User: The target is a putative DNA-binding protein from Desulfurococcus amylolyticus.

Target sequence: MNGFKGHGCRKGWRGGRPPVPRRVEFFYGNIVFIPSTLYFQHSVFNGIVLFHDELEAFRLAYLEGLNVREASARMNVSEATYWRILDSARRKIAEALAYTKPIIILPREPPRETPPDIEGDEKKS

Starting minibinder: GFFVYVSMNPRGRDENGNPRYELTMPVIGAEEELSERDRRILREMRRVFEEYRRRLEELQANPDVTQAEIDRLFMEMAQAMIEVVRRN

The predicted pose of the binder on its target:
Amino acid sequence: MNGFKGHGCRKGWRGGRPPVPRRVEFFYGNIVFIPSTLYFQHSVFNGIVLFHDELEAFRLAYLEGLNVREASARMNVSEATYWRILDSARRKIAEALAYTKPIIILPREPPRETPPDIEGDEKKS
Amino acid sequence: GFFVYVSMNPRGRDENGNPRYELTMPVIGAEEELSERDRRILREMRRVFEEYRRRLEELQANPDVTQAEIDRLFMEMAQAMIEVVRRN
């Protein structure tokens, strides 16, 4: 019964019943920034992965200046979910800049195929 | 010091309608002022870049390629480049 709602990325979803992931209006790509010097704060990890949805939340808050209600609506997520995405983005960006870590920008992969249902929360990841 | 910025840029579609991508790696910094360590790192990064550019072309030649496979190749390249910096 439920059709599709919201769409990410500047296009609608069609057919079937896709999960409606967080909507990301900007067209981001796969990007990595690598400084020639790295700090050794972590034993093995290589860089900070900033997902497209995290970058979108950050852009909406700080470049468009939207409040939580406006930004969460634009991303088709709850306000609580938006706060968590933004908090993650802020921490990752602060870490990368303060500690001179590489930043890798990629789309978030969907959860491993689970066609579950709906209504629940979206706290799974 | 310097930075590299590697991006996977869309460049049209193949004959099956799949997006086709191209890798680019501009270097941010004055190359003529790099230390010997930094020159070695940049040279190694360029070698990794060329290897992954070739692998991307091979991967995209397969009409059944998926976006997940392309994203995974990019993550592998990013990790390899970060390792170049880490071990030098």

Model: The structures here are computed, not measured, so every effect on binding is a prediction.

User: What does the binder swap F74T do in the first round?

Model: Predicted affinity rises, and this design becomes the current lead. In the binder's second helix, F74 lies against target N30, I31, V32 and L106. Threonine keeps L106, gives up I31 and V32, and hydrogen-bonds to N30. Binder D71 and M75 gain contact with target L106 and V49, respectively, while binder V4 and V6 lose side-chain contacts. A small polar group may suit the amide of N30 better than a bulky ring does.

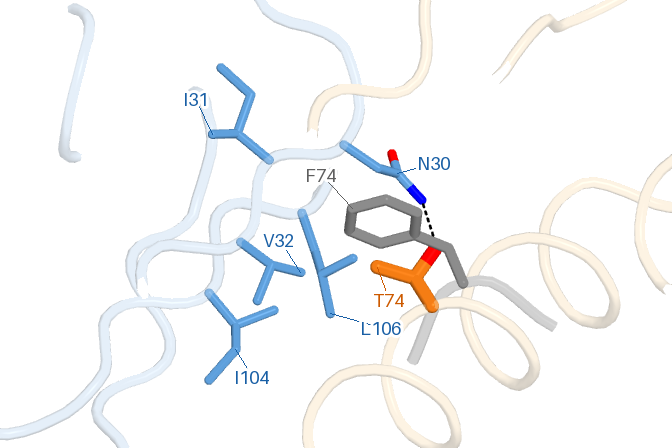
F74T near target N30, I31, V32, I104 and L106, with the old side chain gray, the new one orange and target residues blue. Here and below, any dashes link polar atoms that lie close in one sampled model; a bond that most other predictions lack is treated as absent in the text.

User: What about V4A, in the binder's first strand?

Model: Predicted binding is essentially unchanged, so the lead keeps valine. Both residues make a backbone hydrogen bond with target I34, a strand pairing that needs no particular side chain.

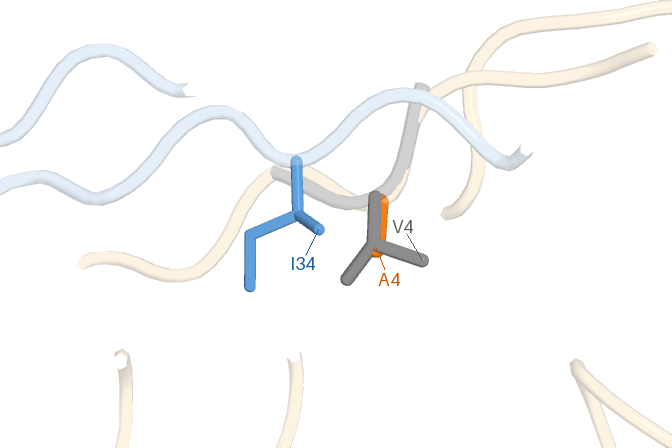
V4A beside target I34.

User: And D38S, in the first helix?

Model: The predicted effect is negative, and the swap is dropped. Binder D38 only grazes target S36, and serine makes no lasting contact with the target. So faint a contact does not readily explain the decline.

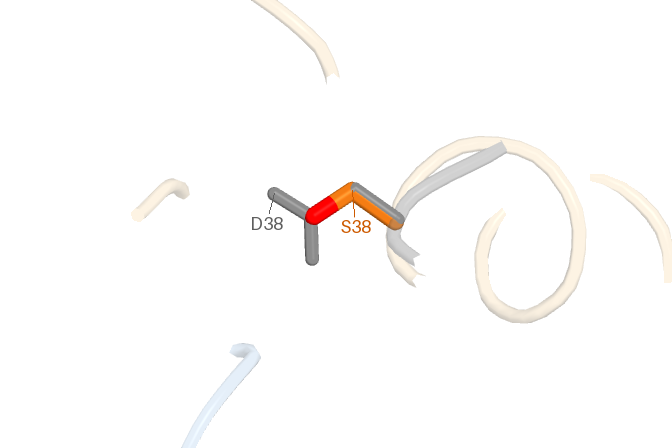
D38S, with the old binder laid onto the new pose and no target residue close enough to draw.

User: How does F3W fare?

Model: It gives a better predicted binder and joins F74T in the current lead. In the first strand, F3 rests on target P35. Tryptophan holds on to P35 and also reaches target F33, I34 and T100, while binder V4 regains side-chain contact with I34. The larger ring probably helps by covering more of this mostly nonpolar surface.

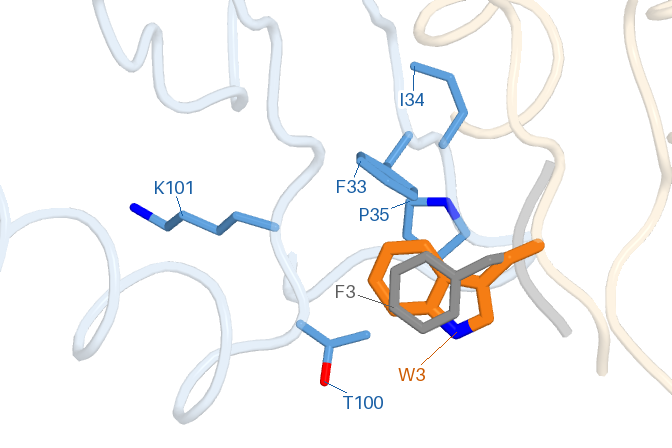
F3W among target F33, I34, P35, T100 and K101.

User: What happens with Q79L, in the second helix?

Model: Predicted affinity stays about level, and the lead is unchanged. Binder Q79 has no consistent partner on the target, whereas leucine meets target F45. The two nonpolar groups are compatible, but their contact brings no evident benefit.

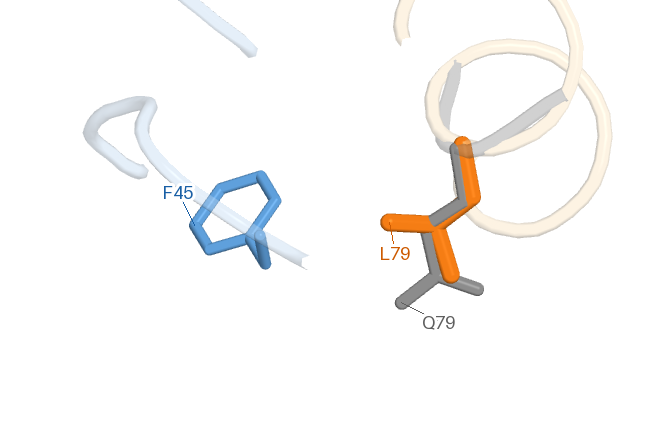
Q79L beside target F45.

User: What does V4A do now that the lead carries W3?

Model: The predicted effect is again neutral, so valine stays. This time alanine gives up a side-chain contact with target I34 while preserving the backbone hydrogen bond. That suggests the backbone is what matters at this binder position.

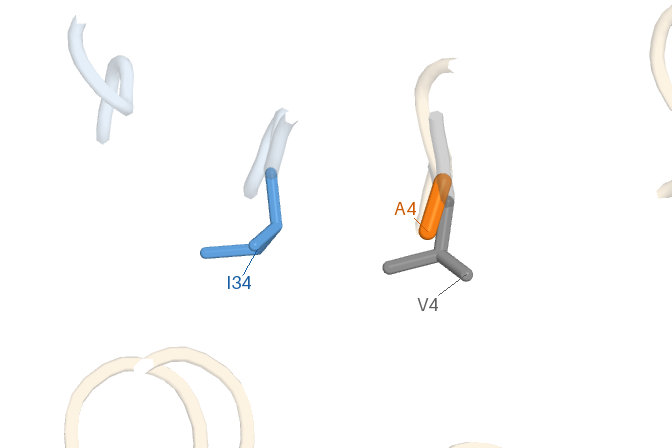
V4A next to target I34.

User: How about I82K, in the second helix?

Model: Predicted affinity falls sharply, and the swap is discarded. Binder I82 nestles against target I34, F45 and P102, and lysine retains only P102. Putting a charge among these nonpolar groups is likely costly, on top of the lost packing.

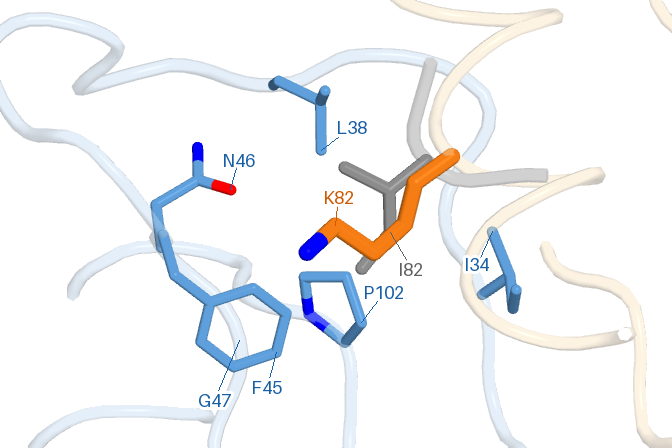
I82K with target I34, L38, F45, N46, G47 and P102.

User: What comes of M75Y, in the same helix?

Model: It makes little difference to predicted binding and is not kept. Binder M75 touches target L106. Tyrosine spreads across target V49, I104, L106 and I118, while binder D71 loses its contact with L106. There seems to be room for a ring here, but touching more residues does not guarantee a gain.

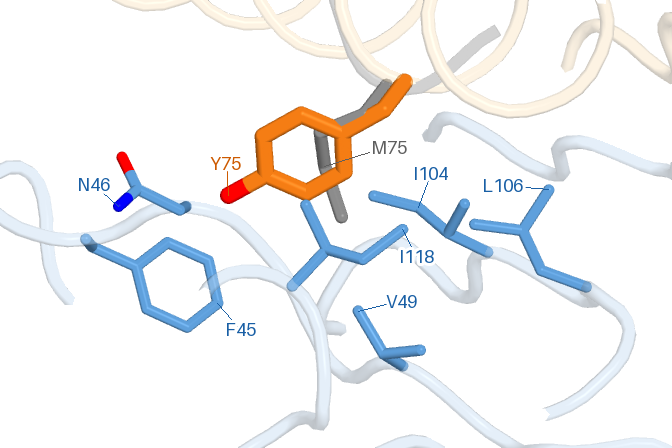
M75Y with target F45, N46, V49, I104, L106 and I118.

User: And the swap I70T?

Model: Predicted affinity holds steady, as does the lead. Either residue at this second-helix position only brushes target N30, which may be why a polar replacement is tolerated. Binder Q67 gains contact with target P107, to no apparent advantage.

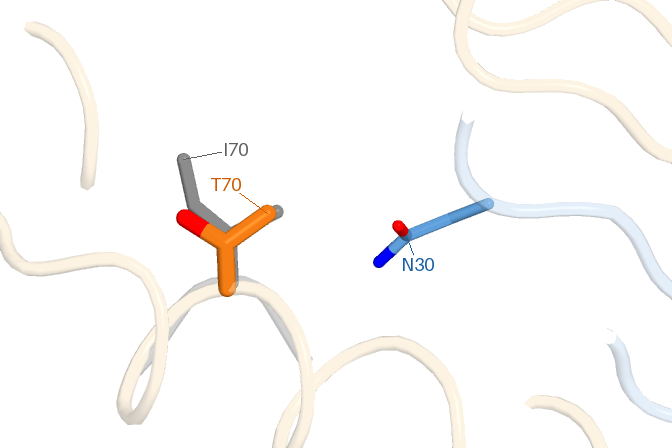
I70T near target N30.

User: What does Q67G do?

Model: The design is neither a better nor a poorer predicted binder, so glutamine remains. Binder Q67, also in the second helix, skims target N30 and P107. Glycine has no persistent contact, and binder D71 slips off target L106. These contacts appear dispensable.

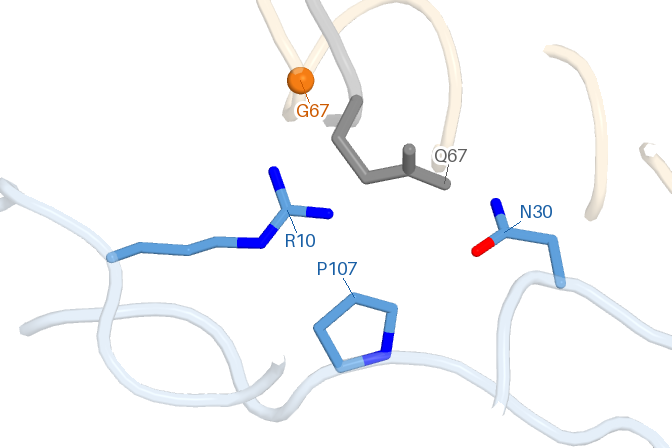
Q67G with target R10, N30 and P107.

User: How does I82L turn out?

Model: It is predicted to diminish binding, so the lead keeps isoleucine. Leucine preserves the contacts with target I34 and P102 but loses F45, and binder Q67 picks up target P107. Both leucine and lysine miss F45, which suggests that shape matters at binder position 82 as well as nonpolar character. Leucine's lack of charge may explain its smaller penalty.

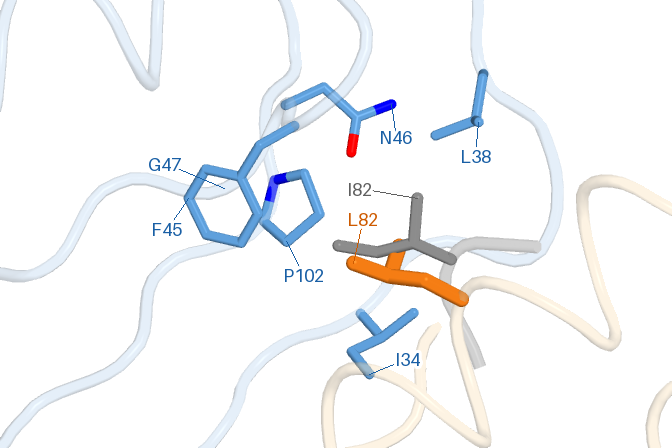
I82L with target I34, L38, F45, N46, G47 and P102.

User: What about V6W, in the first strand?

Model: This is a far poorer predicted binder, and it is set aside. Like valine, tryptophan makes a backbone hydrogen bond with target V32, and it adds side-chain contacts with target V32 and I34. Binder Q67 gains target P107, and binder V4 loses its side-chain contact with I34, a loss that V4A tolerates. The contacts alone do not explain the drop, though the large ring may crowd the paired strands.

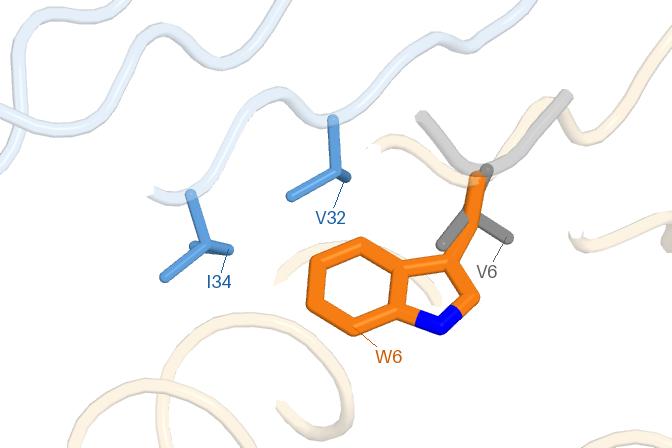
V6W beside target V32 and I34.

User: What is the effect of D71G, in the second helix?

Model: Predicted affinity falls, so aspartate stays. Binder D71 hydrogen-bonds to target N30 and sits against L106 and P107, whereas glycine makes only glancing contact with N30 and L106. Binder I82 also loses target I34, while binder Q67 gains P107. The missing hydrogen bond is a plausible cause, and glycine may loosen the helix too.

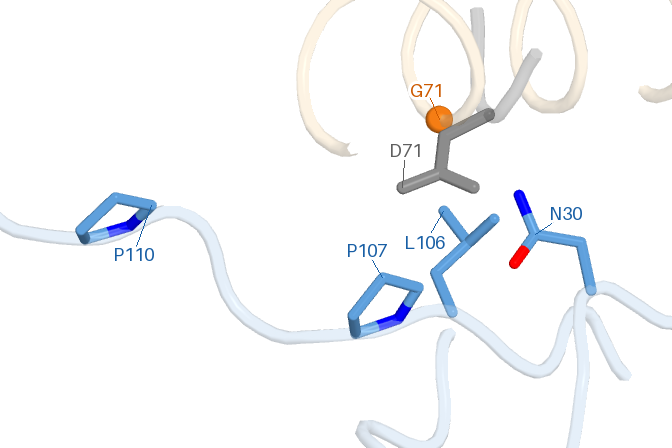
D71G with target N30, L106, P107 and P110.

User: And M8Y, in the first strand?

Model: There is no clear predicted effect, and the lead stands. Both residues lie against target N30 and form a backbone hydrogen bond with it. Binder Q67 gains target P107, and binder R86 hydrogen-bonds to the backbone of target V44, without evident reward. The strand pairing seems to accept either side chain.

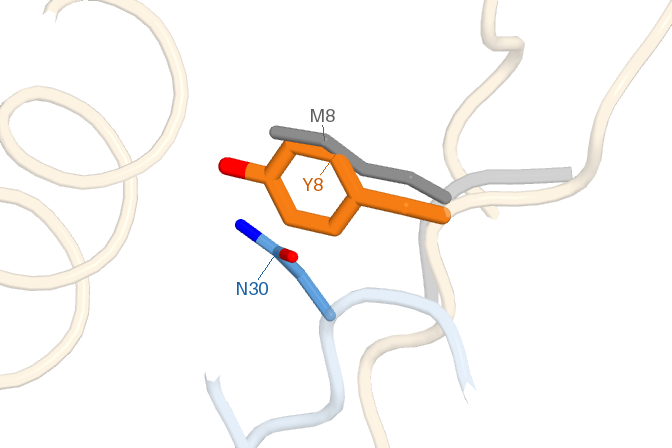
M8Y beside target N30.

User: What happens with D71P?

Model: The predicted effect is negative, and the swap is not adopted. Proline keeps target P107 but loses L106 and the hydrogen bond to N30, and binder I82 again parts from target I34. Since M75Y and Q67G break the D71 contact with L106 harmlessly, the N30 bond is the likelier loss to matter. Proline, like glycine, can also unsettle a helix.

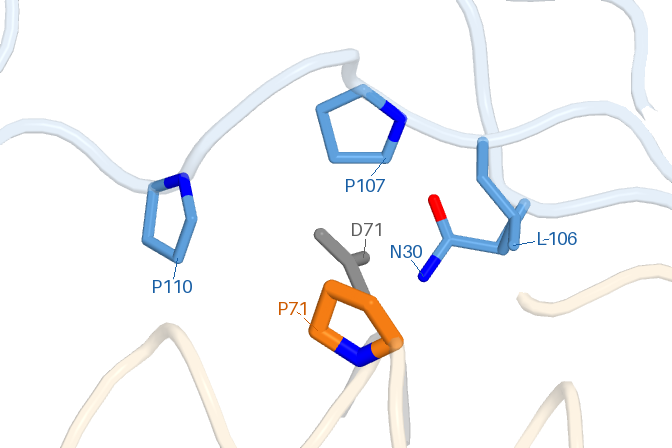
D71P with target N30, L106, P107 and P110.

User: How does Y5K fare, in the first strand?

Model: It is predicted to boost binding and enters the current lead. Lysine lies against target I31 and F33 just as tyrosine does, presumably using its nonpolar stem. Binder I28, in a loop, now also reaches F33. The slimmer side chain may make room for it, but the contacts do not settle the reason for the gain.

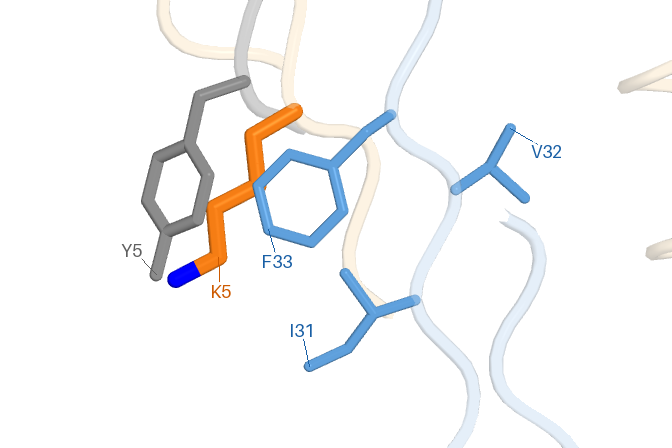
Y5K with target I31, V32 and F33.

User: Which design is best overall?

Model: The one carrying F3W, Y5K and F74T. It is a far better predicted binder than the starting design, and its interface is modeled with confidence.

Final minibinder: GFWVKVSMNPRGRDENGNPRYELTMPVIGAEEELSERDRRILREMRRVFEEYRRRLEELQANPDVTQAEIDRLTMEMAQAMIEVVRRN

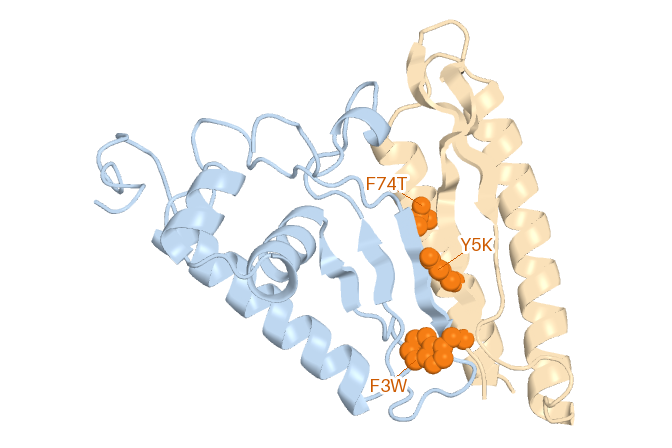
The whole final complex, with the target pale blue, the binder pale orange and side chains that differ from the start as orange spheres.

User: What does this target want from a binder?

Model: The predictions favor a paired strand backed by a closely fitting helix. Binder F2, V4, V6 and M8 make backbone hydrogen bonds with target S36, I34, V32 and N30, respectively. Along that strand, binder position 3 benefits from a broad aromatic ring covering target F33 through P35 and T100. Position 5 does better with lysine than tyrosine, and position 6 with compact valine than tryptophan.

In the binder's second helix, the models favor polar side chains that hydrogen-bond to target N30, namely D71 and T74. They also favor isoleucine at binder position 82, against target F45 and P102. Binder positions 4, 8, 67, 70, 75 and 79 tolerate the swaps tried, and extra contacts there bring no predicted gain.

The predictions argue most strongly against lysine at binder position 82 and tryptophan at 6. They also disfavor leucine at 82, glycine or proline at 71 and, for unclear reasons, serine at 38.